# Mutations in a nanobody designed against a DUF4259 protein

The target was a DUF4259 domain-containing protein from Acidobacteriota: MAGWGTGSFENEDAQAWLPQLSSLSIENLRPLLSRAADNEEYLEAPEAGVAVAAAEAIAALKGEPAALTPKQISDWALETKSEPVSITALTHLAHRAVQRVRTNSELKDLWLEADGLNEWSANLRDLEKRLAD

The starting nanobody, numbered sequentially, was: QVQLQESGGGLVQAGGSLRLSCAASGITISTNDVAWYRQTPGKQRERIAIIRKDRPPSYVDSVKGRFTISRDDAKNTMYLQMNSLIPEDTAVYYCNLRQIEPGLIFFFWGRGTQVTVSS

Co-folded model of the target and the binder:
Amino acid sequence: MAGWGTGSFENEDAQAWLPQLSSLSIENLRPLLSRAADNEEYLEAPEAGVAVAAAEAIAALKGEPAALTPKQISDWALETKSEPVSITALTHLAHRAVQRVRTNSELKDLWLEADGLNEWSANLRDLEKRLAD
Amino acid sequence: QVQLQESGGGLVQAGGSLRLSCAASGITISTNDVAWYRQTPGKQRERIAIIRKDRPPSYVDSVKGRFTISRDDAKNTMYLQMNSLIPEDTAVYYCNLRQIEPGLIFFFWGRGTQVTVSS
Repeated sequence: MAGWGTGSFENEDAQAWLPQLSSLSIENLRPLLSRAADNEEYLEAPEAGVAVAAAEAIAALKGEPAALTPKQISDWALETKSEPVSITALTHLAHRAVQRVRTNSELKDLWLEADGLNEWSANLRDLEKRLAD
Repeated sequence: QVQLQESGGGLVQAGGSLRLSCAASGITISTNDVAWYRQTPGKQRERIAIIRKDRPPSYVDSVKGRFTISRDDAKNTMYLQMNSLIPEDTAVYYCNLRQIEPGLIFFFWGRGTQVTVSS
């Protein structure tokens, strides 16, 4: 993939991460989402892109997948639903991570420079809604 | 066709120095943001140095004072001078070029060069 689009999976970092998802438990996503949500350091675009993809996986697990969901996400969500794990706290964490990416990240700064902030922000607000209670 | 090729990696003893080079073709370095990243197994890539268009270089704390990013516009090449190397600097180092267009963001990456710092 040569360039980043505004969608959650329209970038090389999300695409490179998706194949790894099949080897991850639901608890393996927690540190990734926690760093994106709560790390005080500047959140760089590669990490932000992966965090958004991980949040899309949580939304799919919750029963709120994106309209065009990669097979890796669908497969993972189906397999992971058999685990006896509450996802309420993780869903709230994912929501905070996406909100942080949208409001304070290198990815926001890049889309502002590229005159694509509104379209990109709308994508993330849709994801935030799918992660909300 | 855009290509970025790193060179200059290798094995070096702690306290030593290396200079990484990244030659670009198909795109002009002087008019774009350029950066160096590194990655250790199992971790995400970390941006360690960047020259943004019209701004001085900036660095993460872990390399500040030891590493210097620069570019030679005539050769269309960027560099990373790495001094006072420590074993924790062992990683694959990637050069990165960022091109911003209306509605689209391009990240171009080199293939990476291994740097190994032995004690």

All structures were modelled, and every effect on binding was predicted from them rather than measured.

## I100L and I105P

Together, I100L and I105P appeared highly detrimental to predicted binding. In the starting CDR3, I100 rested against target E113 and A114, while I105 lay on target L110 and W111 and formed a backbone hydrogen bond with W4. The mutant could not be placed reliably. Proline lacks an amide hydrogen and may have disrupted the backbone pairing, but the mutations were not tested separately.

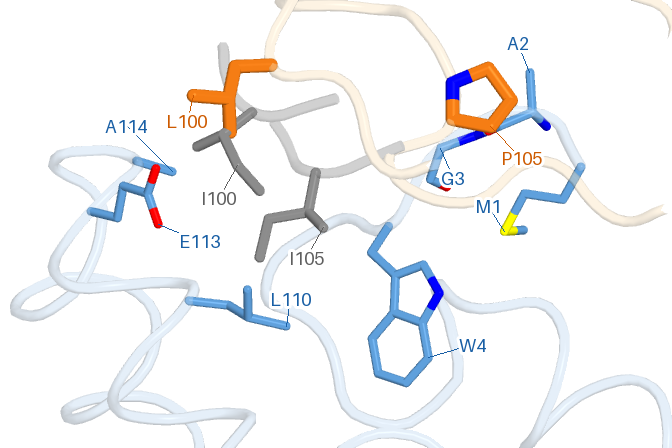
I100L and I105P overlaid on the earlier pose near target W4, L110, E113 and A114, with old side chains gray, new ones orange and target residues blue. The close-ups each come from a single predicted structure, whose polar contacts are dashed; the discussion ignores those that don't recur across predictions.

## P102G and I105D

After P102G and I105D, predicted affinity fell sharply. Binder P102 had only grazed target A114, whereas I105 occupied a hydrophobic patch. No dependable pose emerged. Either a charge on that patch or a more flexible loop could have been responsible.

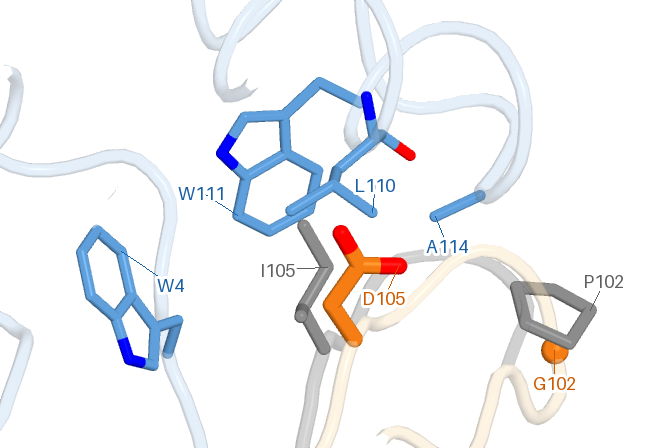
P102G and I105D overlaid on the earlier pose beside target W4, L110, W111 and A114.

## R98Q

With R98Q, the binder was predicted to rank below the incumbent, still the starting design. R98 in CDR3 had formed a salt bridge with target E106, which neutral glutamine cannot reproduce. That loss was a plausible cause, although the mutant's placement was uncertain.

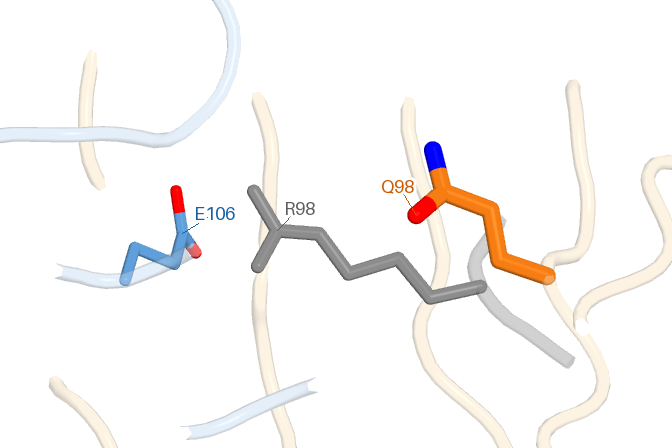
R98Q shown with target E106.

## E101W

E101W left the modelled interaction essentially as it was and was not retained. Glutamate and tryptophan alike only brushed target A114, suggesting that this CDR3 side chain was peripheral.

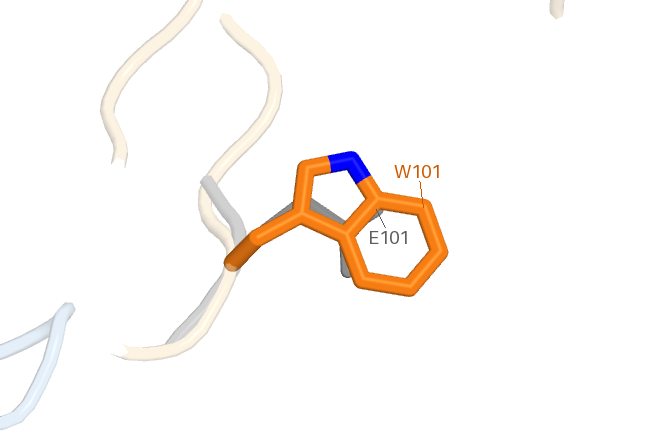
E101W, with no target residue close enough to draw.

## S58R

Carrying S58R, the binder was predicted to bind far better and became the incumbent. The CDR2 serine had made no consistent contact, whereas arginine lay against target Y42 and formed salt bridges with E44 and E106. Its length and positive charge probably suited this acidic surface.

The pose also shifted. Binder R47 moved its packing from target E44 to P46, binder R52 paired with target E113, and binder R98 settled against target L110, while binder F106 and F107 gave up some packing.

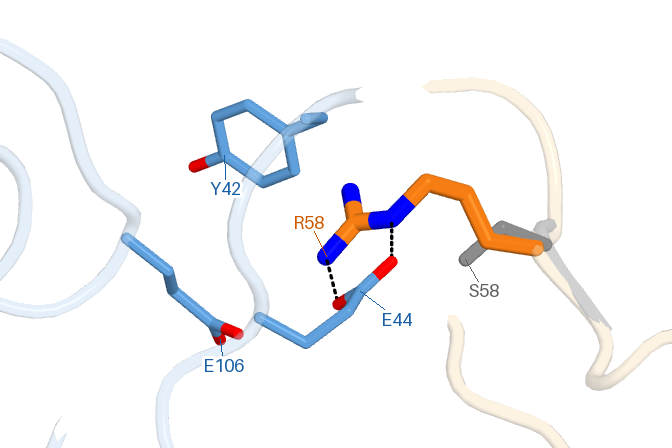
S58R beside target Y42, E44 and E106, with the old binder overlaid on the new pose.

## R58F and F107Y

R58F with F107Y appeared inconsequential for predicted binding, and neither was kept. Binder F58 packed against target E44 in place of the arginine's contacts, while binder R52 switched its salt bridging from target E113 to E44 and E106. In CDR3, Y107 stayed on target W4 and reached E12 but lost the backbone bond to A2. Either R52 or the tyrosine may have compensated for the missing arginine.

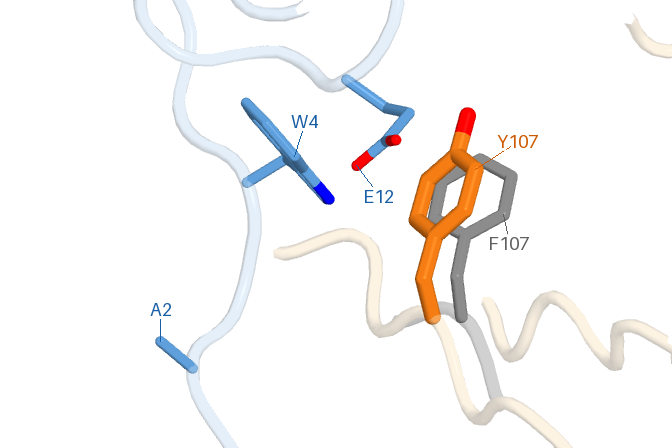
F107Y beside target A2, W4 and E12.

## R98Y

R98Y reduced predicted affinity. Tyrosine preserved the packing against target L110 but not the salt bridge to E106. Together with the glutamine result, this suggested that binder position 98 needed its positive charge.

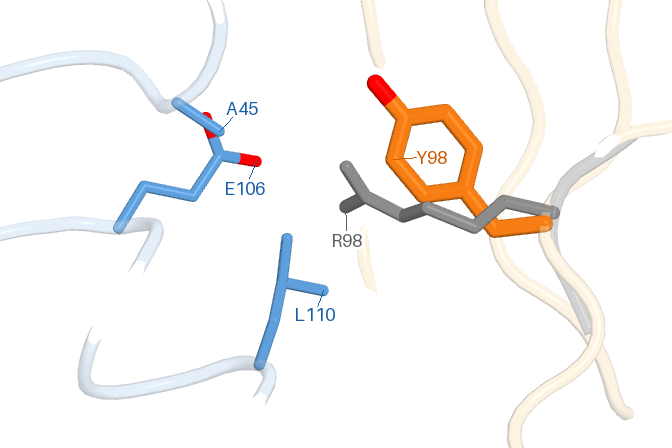
R98Y beside target A45, E106 and L110.

## L104R

With L104R, the binder was expected to rank far below the incumbent. The CDR3 leucine had only skirted target W4, W111 and A114, and arginine did likewise, also grazing A2. Elsewhere, binder R58 lost its packing on target Y42 and its bridge to E44. A charge may have been unwelcome beside the tryptophans, but the faint local contacts did not explain so large a decline.

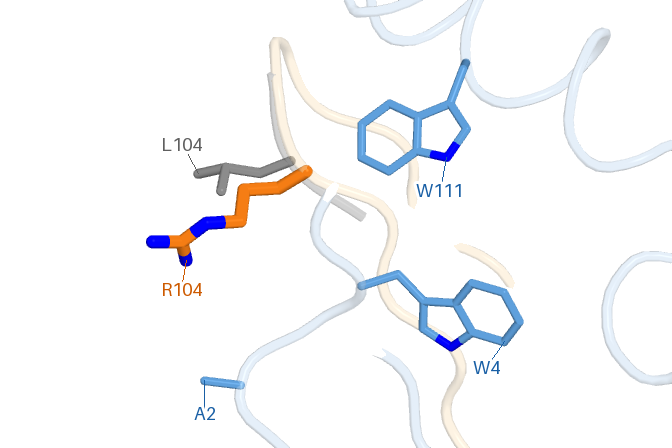
L104R beside target A2, W4 and W111.

## I100F

I100F greatly weakened the modelled interaction. Phenylalanine kept the isoleucine's contacts with target E113 and A114 and added L110, while binder W109 gained packing on target E12. These contacts did not account for the result, though the ring may have been too bulky against the target helix.

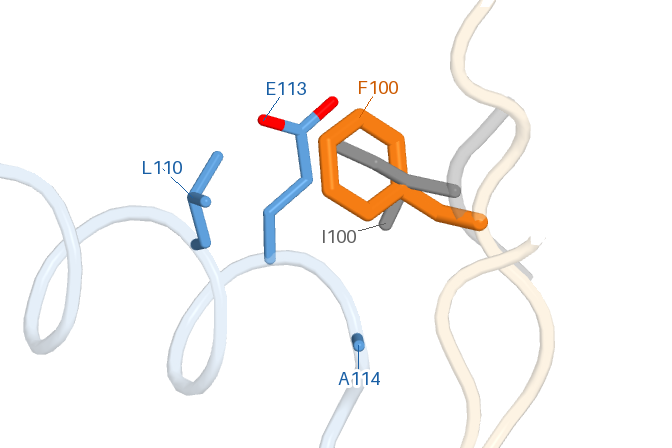
I100F beside target L110, E113 and A114.

## R58Y and I100F

Carrying R58Y and I100F, the binder was predicted to bind far worse and had no trustworthy pose. The pair removed the arginine that engaged target Y42, E44 and E106 and repeated an already unfavorable mutation, leaving the tyrosine's share unclear.

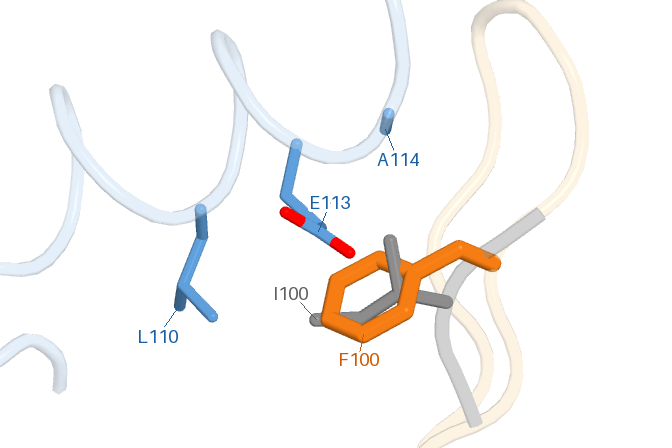
I100F from the double mutant, beside target L110, E113 and A114.

## R58Y

R58Y alone appeared strongly detrimental to predicted binding. Tyrosine made no stable contact in place of those with target Y42, E44 and E106, and binder R98 left target L110. Binder R52 moved from target E113 to E106 but did not reach E44, as it had in the R58F and F107Y design. That difference, or the phenylalanine's own packing, might explain why the earlier pair had held level.

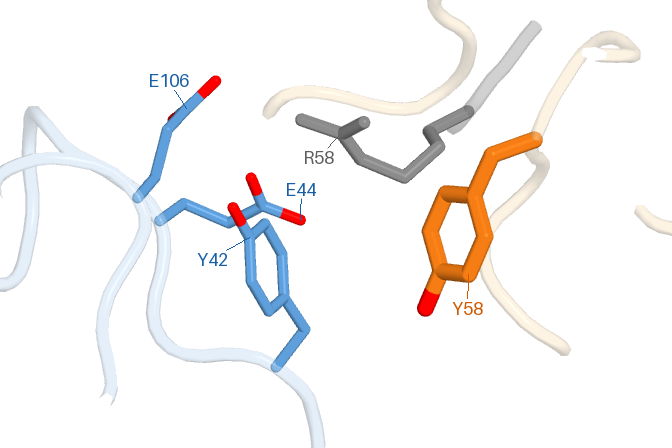
R58Y beside target Y42, E44 and E106.

## R58A

After R58A, computed affinity was much lower. Like the original serine, alanine had no lasting contact with the target. Binder F107 also lost its backbone bond to target A2, and binder D33 came close to the similarly charged target E113. A short side chain apparently could not span the gap to the target.

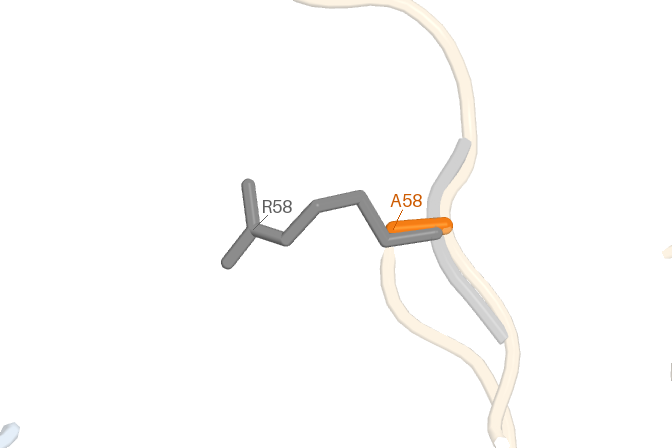
R58A with the old binder overlaid on the new pose and no target residue close enough to draw.

## F108I

With F108I, the binder was predicted to fall well below the incumbent. The CDR3 phenylalanine had packed against target M1, a contact that isoleucine did not sustain. Binder R58 also lost its bridge to target E106, which binder R52 took up on leaving E113. The ring's reach toward the target's N-terminus may therefore have steadied the wider interface.

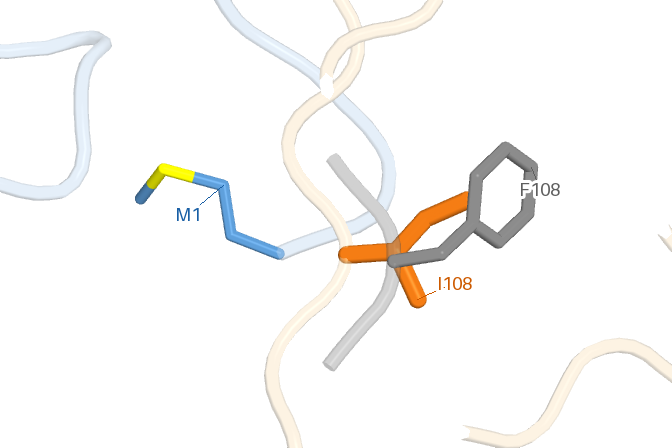
F108I beside target M1.

## E101H and I105T

E101H with I105T markedly weakened the predicted interaction and gave no reliable pose. Binder position 101 had tolerated tryptophan, so suspicion fell on replacing I105, which packed against target W4, L110 and W111, with a smaller, polar residue. Every design that replaced I105 had fared poorly, though always with another mutation present.

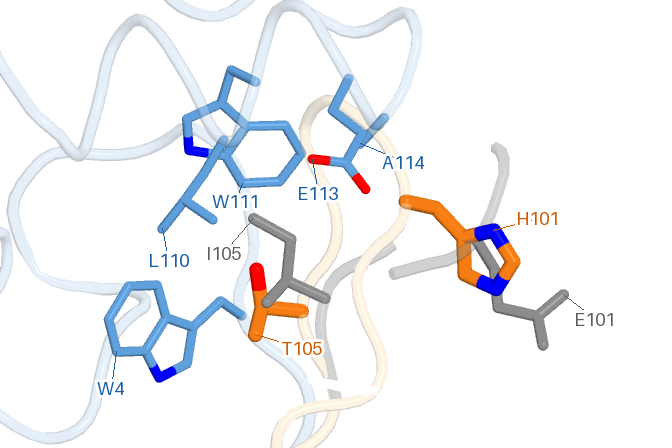
E101H and I105T overlaid on the earlier pose near target W4, L110, W111, E113 and A114.

## E101I and G103K

Carrying E101I and G103K, the binder was predicted to bind better and became the incumbent. Binder I101 remained at the margin of target A114. Binder K103 kept the glycine's backbone bond to A114, packed against target D115, hydrogen-bonded to its backbone and formed a salt bridge with E119. Binder R58 also gained packing on target E44. The contacts pointed toward the lysine, but removing a glutamate near an acidic surface could also have helped, and neither mutation was isolated.

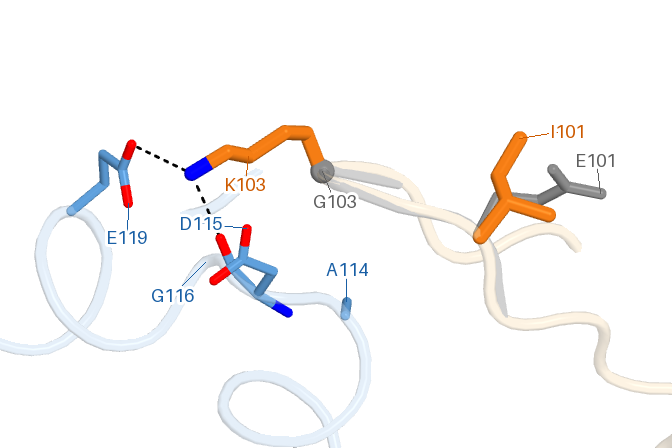
E101I and G103K beside target A114, D115, G116 and E119.

## I100N

I100N appeared detrimental to predicted binding. Asparagine stayed against target A114 and hydrogen-bonded to E113, but lost the isoleucine's packing on L110 and E113. A new salt bridge between binder R55 and target D109 did not make up the difference. Considered with I100F, this suggested a preference for a moderately sized hydrophobic side chain.

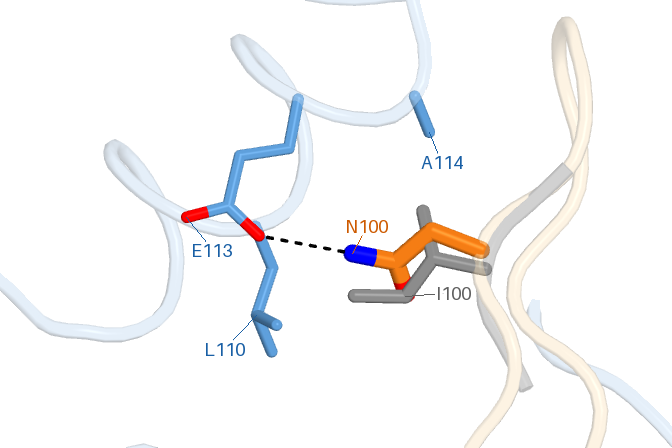
I100N beside target L110, E113 and A114.

## F107T

F107T improved predicted affinity and was retained. In the incumbent, binder F107 had packed only against target W4. Threonine kept that contact, restored the backbone bond to target A2 and added a hydrogen bond to E12, although binder Q44 lost one to target Q20. A small, β-branched residue with a hydroxyl plausibly suited both the target's strand and the nearby carboxylate.

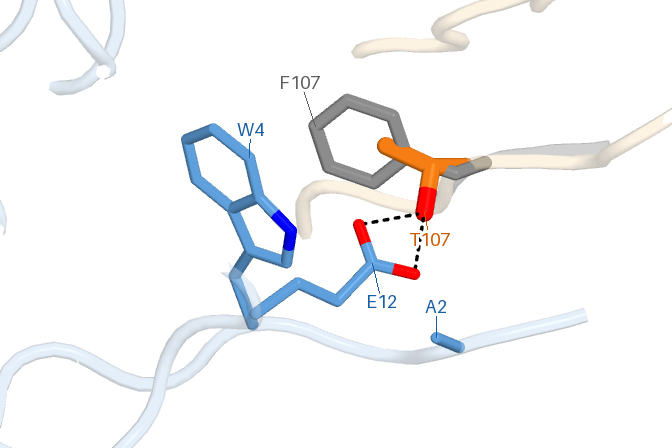
F107T beside target A2, W4 and E12.

## The final design and the target's preferences

The best design combined S58R, E101I, G103K and F107T. It had a confidently modelled interface and was predicted to bind far better than the start.

Its sequence was: QVQLQESGGGLVQAGGSLRLSCAASGITISTNDVAWYRQTPGKQRERIAIIRKDRPPRYVDSVKGRFTISRDDAKNTMYLQMNSLIPEDTAVYYCNLRQIIPKLIFTFWGRGTQVTVSS

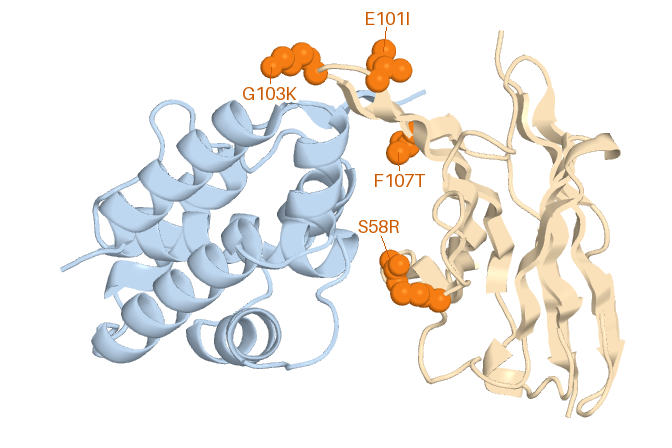
The final complex, with the target pale blue, the binder pale orange and the mutated side chains as orange spheres.

The predictions favored long, positively charged side chains facing the target's acidic residues: binder R58 at target E44 and E106, R98 at E106 and, with less certain credit, K103 at E119. Binder R47, R52 and K53 supplied further salt bridges but were never varied.

They also favored a CDR3 paired with the target's N-terminal strand. Binder I105 bonded to the backbone of target W4 and covered the hydrophobic W4, L110 and W111, while binder T107 linked target A2 and E12. Binder position 100 did best with isoleucine against target E113 and A114, and position 108 with an aromatic ring on target M1.

Changes to avoid, by the same predictions, were neutral residues at binder position 98, short residues or tyrosine at 58, phenylalanine or asparagine at 100, arginine at 104, isoleucine at 108 and, on the evidence of paired mutations only, proline or polar residues at 105.